Sequence edits in a nanobody designed against a winged helix-turn-helix regulator

The target is a winged helix-turn-helix transcriptional regulator from uncultured Tateyamaria sp.

Target sequence: MARITMSLSAQALARLTCSLTGVRLPRKTVCSALTPSFAKVCPSRQFFARSAEKWTLLAIVALADGSERFCALRRRLDGVTQKMLTQTLRKLEADGLVHREPFDEMPLRVEYSLTDRGADLLPHIRALKVWAEVNYPEG

Starting nanobody (each chain is numbered sequentially): QVQLVESGGGLVQPGRSLRLSCAASGYTISDDLIAWYRQAPGKQRELVASINEHGSTKYADSVKGRFTISRDNGKNTVYLQMNSLKPEDTAVYYCNVPDIEYWGQGTQVTVSS

Computed backbone of the complex, before any changes:
Amino acid sequence: MARITMSLSAQALARLTCSLTGVRLPRKTVCSALTPSFAKVCPSRQFFARSAEKWTLLAIVALADGSERFCALRRRLDGVTQKMLTQTLRKLEADGLVHREPFDEMPLRVEYSLTDRGADLLPHIRALKVWAEVNYPEG
Amino acid sequence: QVQLVESGGGLVQPGRSLRLSCAASGYTISDDLIAWYRQAPGKQRELVASINEHGSTKYADSVKGRFTISRDNGKNTVYLQMNSLKPEDTAVYYCNVPDIEYWGQGTQVTVSS
């Protein structure tokens, strides 16, 4: 399974020129920037489904400046409930985007931070935010 | 709304046993680090035992070999089995979930002859 990262506009353009490249992989096992992410096994489809959850991208942004404790995150994410933040962090950890670090000190402490993969995602999230601040209609 | 409810405390003679329970509601503790602390009158709160999400345990030196922490995920509950109790074990015992920085209300354990 190929992992690919591209902007949405670049994916649309790449789709239009796909037949001109001449490079092909078996379609039942291939996920690429040059084809839509329709197959259930494709990482892009799985990521889009995850990112549609309300707090997923916001939690990643909240960790942009370094590790944070749970209550600090909860205060930064206006309106998040304890249940919603817990579920979001557990899913992000399972996806390899957030790291949970227990510290063996007194008192015991747990901090959350972005993994390298999570940090790599930040510029893409920020690009979406910039687009939204300019283009998305006021409610 | 998260609740951690400790129970099982009481007055016992030295050498006896107690089992404390920490039942969670509104929150599933199966994937978390869970700890028992205790605080005697006029003393700082101290770690007694912890169990991580993989089942690995740690104990304060003063309770090793006498206390056992365990987890029953089916009941969403963590236990502290306290054997061979001594007067210096007298304290309020608190259940704590460091992941979400949450504390129970505590349960009193008194060991006296």

All structures and binding effects described here are computed, not measured.

Variant 1. Asp31Tyr replaces a CDR1 residue that only grazes target Arg90. Relative to the parent, here the starting design, predicted affinity is neither raised nor lowered, and the edit is not kept. Tyrosine makes equally marginal contact, so the exchange probably gains and loses little.

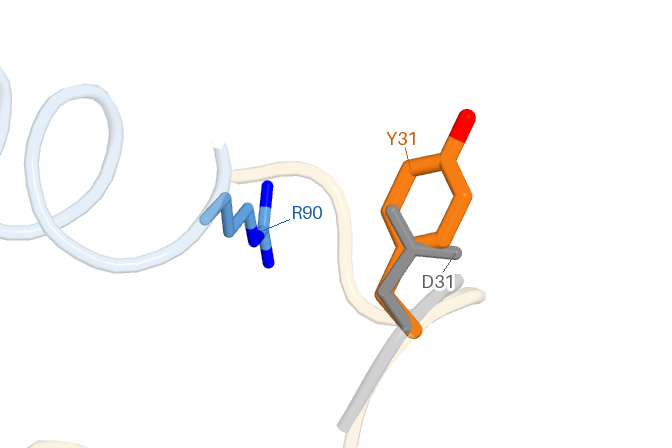
Asp31Tyr with target Arg90, showing the old side chain in gray, the new one in orange and the target in blue. Only one of the repeated predictions is pictured each time, with dashes for its possible hydrogen bonds; some don't hold up in repeat predictions, and the text doesn't count them.

Variant 2. Tyr27Trp alters a CDR1 residue that rests against target Thr86 and hydrogen-bonds to target Arg90. The nanobody is expected to bind less tightly, and the parent stays. No reliable bound structure emerges; the loss of the tyrosine hydroxyl, or a poorer fit of the larger ring, may be responsible.

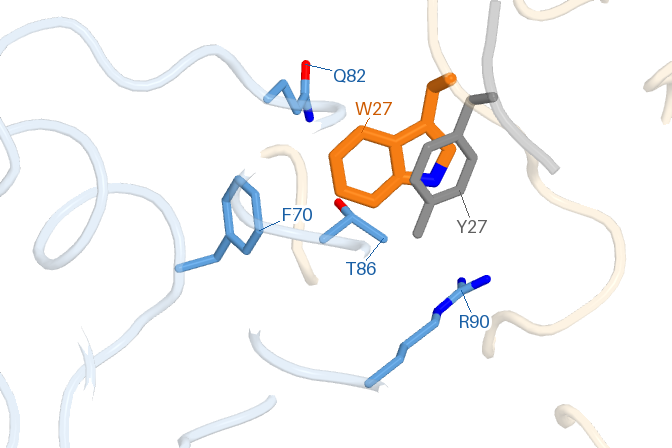
Tyr27Trp with target Phe70, Gln82, Thr86 and Arg90.

Variant 3. Asp32Tyr in CDR1 is paired with Asp99Tyr in CDR3. Asp32 forms a salt bridge with target Arg90, while Asp99 forms one with target Arg100, contacts target Val110 and makes a backbone hydrogen bond to target Tyr112. Predicted affinity is greatly diminished, and both edits are dropped. The variant cannot be placed confidently. Removing two acidic partners of arginines is a plausible cause, though their shares cannot be separated.

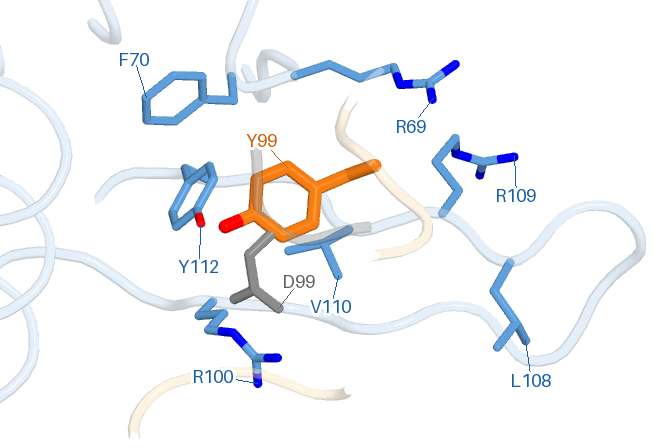
Asp99Tyr, laid onto the parent's pose, with target residues including Arg100, Val110 and Tyr112.

Variant 4. Asp99Asn neutralizes the CDR3 partner of target Arg100 while preserving its size. The computed effect on binding is essentially null, and Asp99 remains. Asparagine hydrogen-bonds to that arginine, lies against it and retains the backbone bond to target Tyr112, which apparently compensates for the missing salt bridge.

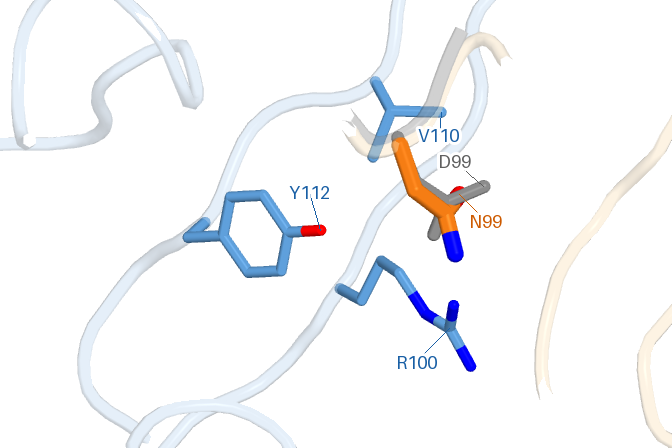
Asp99Asn with target Arg100, Val110 and Tyr112.

Variant 5. Consider Ala35Gly, at a CDR1 position that brushes target Leu108, together with Asp99Phe, at the salt bridge to target Arg100. Predicted affinity is sharply lowered, and neither edit is kept. The bound arrangement is uncertain. Unlike asparagine, phenylalanine offers the arginine no side-chain hydrogen bond, although glycine could also contribute by loosening the nanobody's backbone.

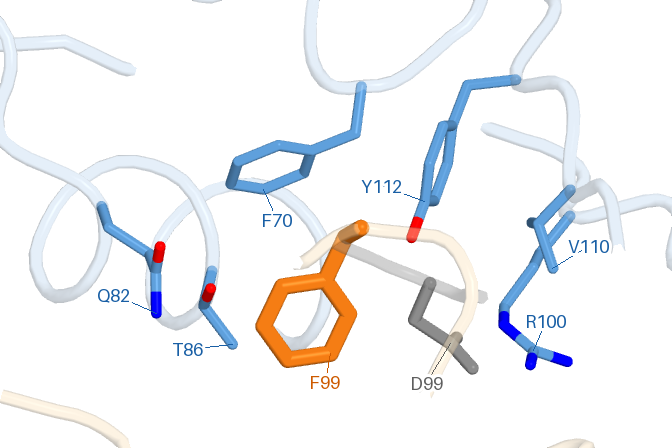
Asp99Phe with target residues including Phe70, Arg100 and Tyr112.

Variant 6. Ser50His enlarges a CDR2 residue in faint contact with target Leu108. With this edit, the nanobody is expected to bind about as tightly, so Ser50 stays. Histidine does settle against the leucine, showing that an added contact need not improve a design.

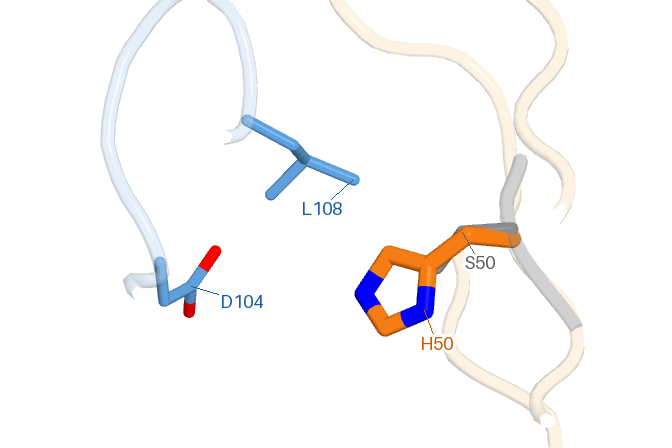
Ser50His with target Asp104 and Leu108.

Variant 7. Leu33Asp changes a CDR1 residue lying against target Leu108, and Tyr102Trp changes a CDR3 residue that scarcely reaches target Gln82. Modelled affinity falls far below that of the parent, which is retained. No dependable pose is found. Placing a carboxylate beside a nonpolar side chain may be costly, but the bulkier tryptophan cannot be excluded as a cause.

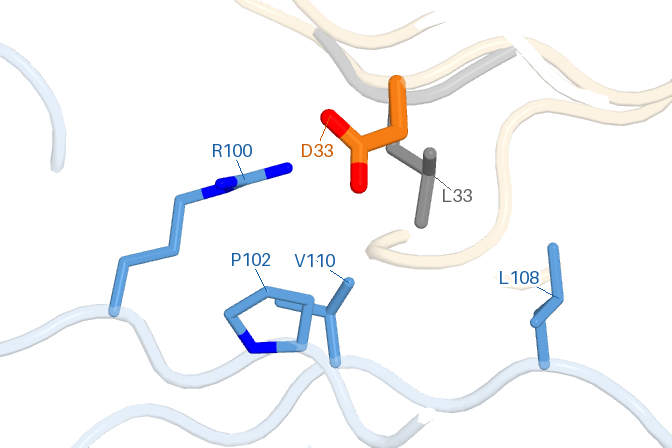
Leu33Asp, laid onto the parent's pose, with target Arg100, Pro102, Leu108 and Val110.

Variant 8. Asp99Glu adds one methylene to the CDR3 residue that engages target Arg100, Val110 and Tyr112. The predicted effect on binding is favorable, and this variant becomes the parent. Glu99 forms salt bridges with both target Arg90 and Arg100, lies against target Val110 and Tyr112, and hydrogen-bonds to the latter. Its longer reach probably lets one carboxylate serve two arginines. This seems to outweigh the contacts lost between nanobody Tyr27, Thr28 and Glu53 and target Thr86, Arg90 and Arg100, respectively.

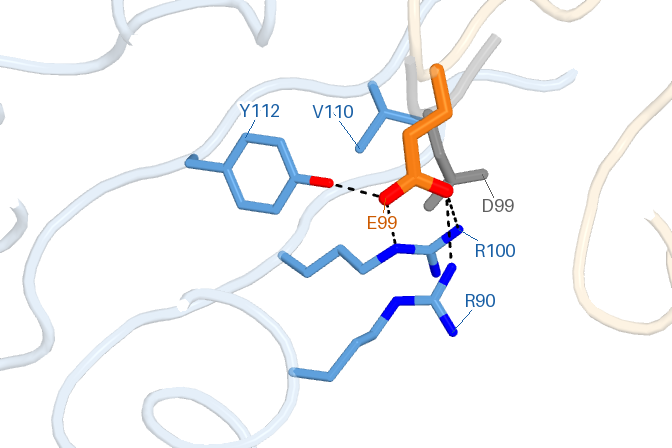
Asp99Glu with target Arg90, Arg100, Val110 and Tyr112.

Variant 9. Consider Asp31Pro, at the fringe of target Arg90 and Arg100, with Pro98Lys, at a CDR3 position resting on target Leu108. Predicted affinity is lowered, and the pair is discarded. Lys98 still contacts the leucine and hydrogen-bonds to its backbone, while nanobody Leu33 and Asn52 gain contacts with target Asp104. However, Glu99 loses its hold on target Tyr112, which may matter more. Either edit could cause this shift.

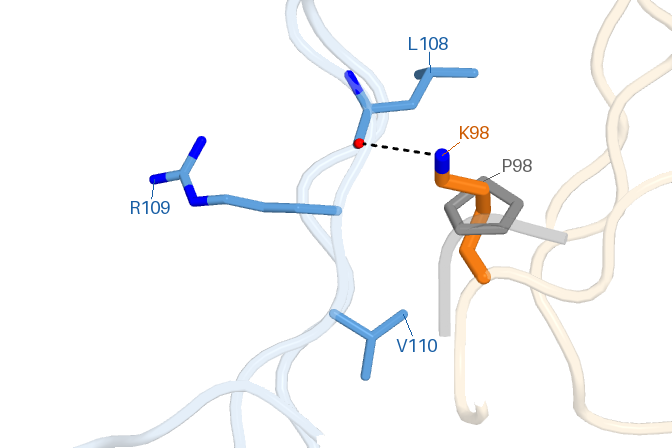
Pro98Lys with target Leu108, Arg109 and Val110.

Variant 10. Pro98Trp alone replaces the proline that meets target Leu108. The nanobody is expected to bind much less tightly, and Pro98 stays. The complex is not modelled with confidence. The indole may be too large to fit beside the target's strand, or the loop may suffer from losing proline's constraint.

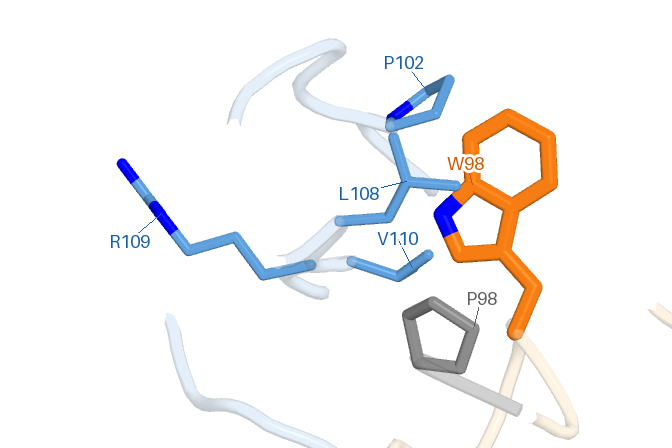
Pro98Trp with target Pro102, Leu108, Arg109 and Val110.

Variant 11. Asp31Tyr, near target Arg90 and Arg100, is combined with Pro98Ser at the contact with target Leu108. Computed affinity is greatly diminished, and the parent is unchanged. There is no trustworthy pose to inspect. Because Asp31Tyr is neutral in the starting design, suspicion falls on serine, which offers little nonpolar surface, but it is not tested alone.

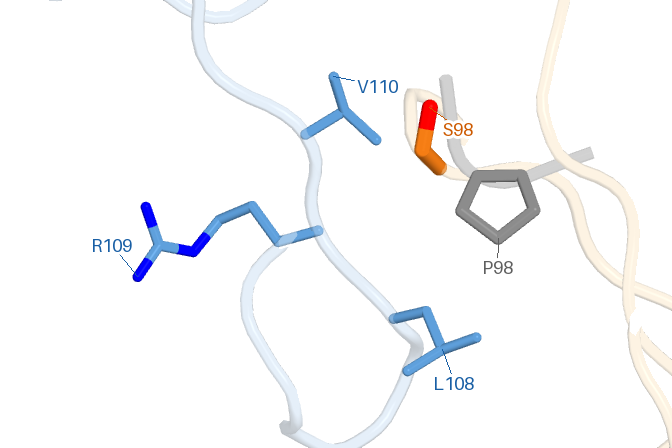
Pro98Ser with target Leu108, Arg109 and Val110.

Variant 12. Tyr27Arg and Pro98Val replace residues that, in the current parent, lie against target Gln82 and Leu108, respectively. Their joint predicted effect is favorable, and both are carried forward. Arg27 hydrogen-bonds to target Thr86, despite sitting near the like charge of target Arg90, and Val98 contacts target Leu108 and Arg109. Nanobody Glu53 regains its salt bridge and Glu99 reaches target Phe70, while nanobody Leu33 and Glu101 lose some contacts. Compact, nonpolar valine plausibly suits the leucine and the aliphatic stem of the neighboring arginine, but neither edit can be credited separately.

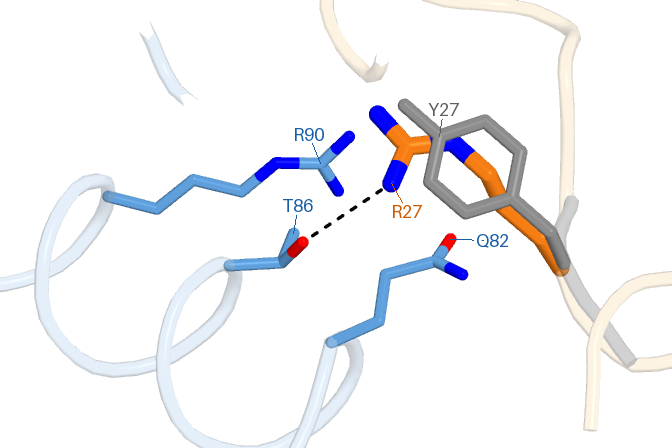
Tyr27Arg with target Gln82, Thr86 and Arg90.

Variant 13. Consider Leu33Tyr, at a residue now resting on target Asp104, with Val98Glu, at the contact with target Leu108 and Arg109. Relative to the parent, predicted affinity is much lower, and both edits are rejected. The new contacts cannot be assigned reliably. Glutamate may be costly to bury against the leucine, even with an arginine nearby, and tyrosine may crowd the target's loop.

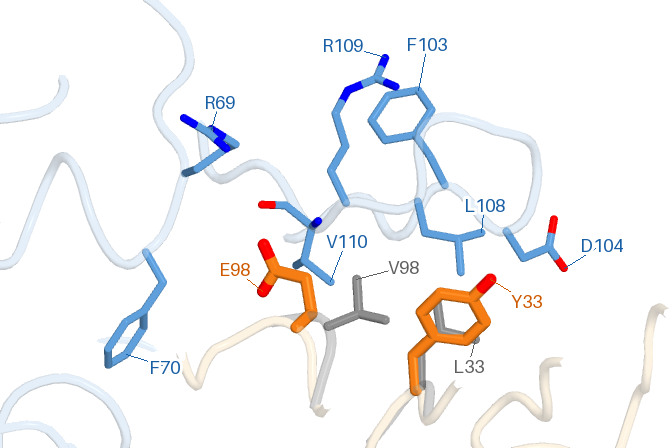
Leu33Tyr and Val98Glu, laid onto the parent's pose, with target residues including Asp104, Leu108 and Arg109.

Variant 14. Asn52Leu and Glu53Lys alter adjacent CDR2 residues: the first skims target Asp104, and the second forms a salt bridge with target Arg100. With these edits, the nanobody is expected to bind more tightly, and the variant becomes the parent. Leu52 packs against target Pro102 and Asp104, whereas Lys53 has no lasting target contact. Nanobody Asp31 and Asp32 gain salt bridges with target Arg90 and Arg100, respectively. The benefit may come from the added packing, the rearranged charge pairs or both.

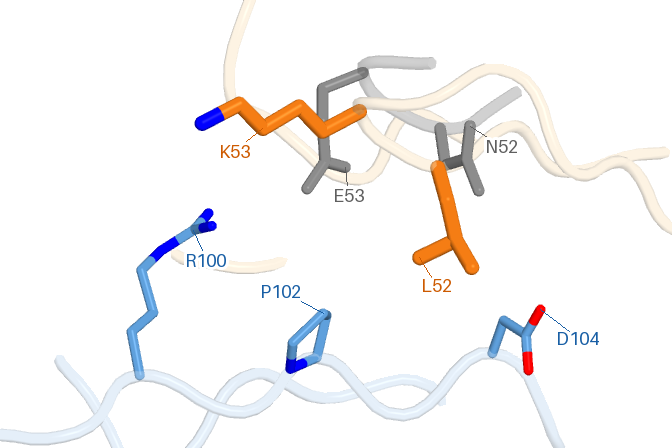
Asn52Leu and Glu53Lys with target Arg100, Pro102 and Asp104.

Variant 15. Ile100Asn puts an amide at a CDR3 position that contacts target Phe70 and Gln82. Predicted affinity is severely diminished, and Ile100 is retained. Asparagine keeps only the phenylalanine contact. Nanobody Tyr102 takes up target Gln82, but Arg27 loses its hydrogen bond and Asp31 its salt bridge. A polar side chain is probably a poor substitute for isoleucine against the aromatic ring.

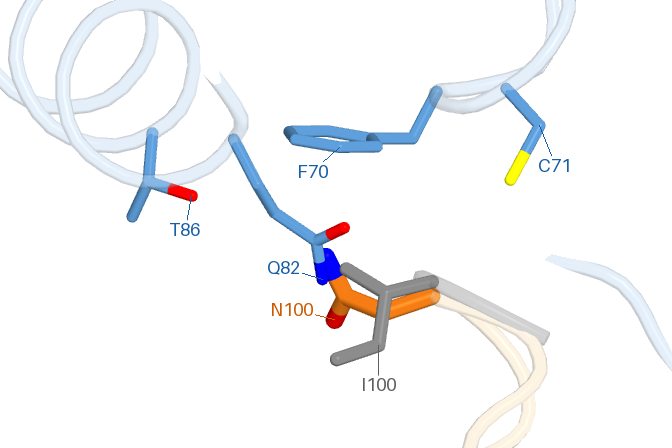
Ile100Asn with target Phe70, Cys71, Gln82 and Thr86.

Variant 16. Leu33Ile changes the residue touching target Asp104, and Ile100Met the one touching target Phe70 and Gln82. The computed effect on binding is strongly unfavorable, and neither edit is kept. Met100 retains both partners, while Ile33 moves to target Pro102 and Val110. Among other shifts, nanobody Asp32 loses its salt bridge and Leu47 and Leu52 each lose some packing, although Asp31 and Tyr37 gain some. Side-chain shape may matter here, but these mixed changes do not fully explain so large a decline.

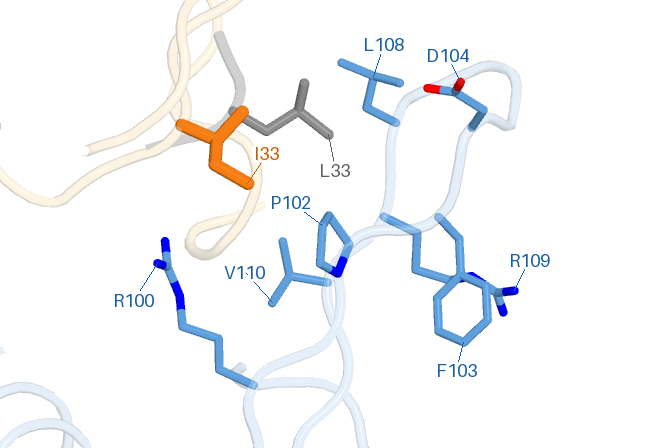
Leu33Ile with target residues including Pro102, Asp104 and Val110.

The best design overall is variant 14, which carries Tyr27Arg, Asn52Leu, Glu53Lys, Pro98Val and Asp99Glu. It is predicted to bind far better than the starting design, and its interface is modelled with confidence.

Final sequence: QVQLVESGGGLVQPGRSLRLSCAASGRTISDDLIAWYRQAPGKQRELVASILKHGSTKYADSVKGRFTISRDNGKNTVYLQMNSLKPEDTAVYYCNVVEIEYWGQGTQVTVSS

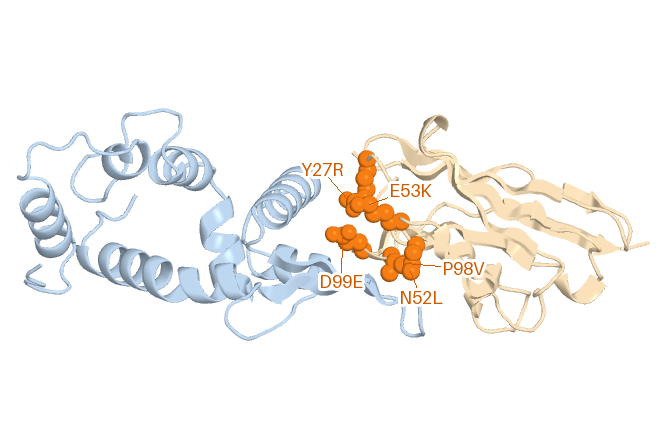
The final complex, with the target in pale blue, the nanobody in pale orange and side chains that differ from the start as orange spheres.

The predictions favor acidic side chains facing target Arg90 and Arg100. The clearest preference is for glutamate at nanobody position 99, which also engages target Tyr112, accompanied by aspartates at 31 and 32. They also favor branched nonpolar residues: Ile100 against target Phe70 and, on evidence from paired edits, Val98 against target Leu108, Leu52 against target Pro102 and leucine retained at 33. Nanobody Arg27 supplies a hydrogen bond to target Thr86. The unedited Leu47 covers target Met106 and Leu108, and the unedited Lys58 pairs with target Asp104 and Glu105.

The predictions disfavor tryptophan at nanobody positions 27 and 98 and asparagine at 100. Less certainly, because these occur only in pairs, they also argue against aromatic residues at 99, polar or charged residues at 98, and even conservative replacements of Leu33 and Ile100.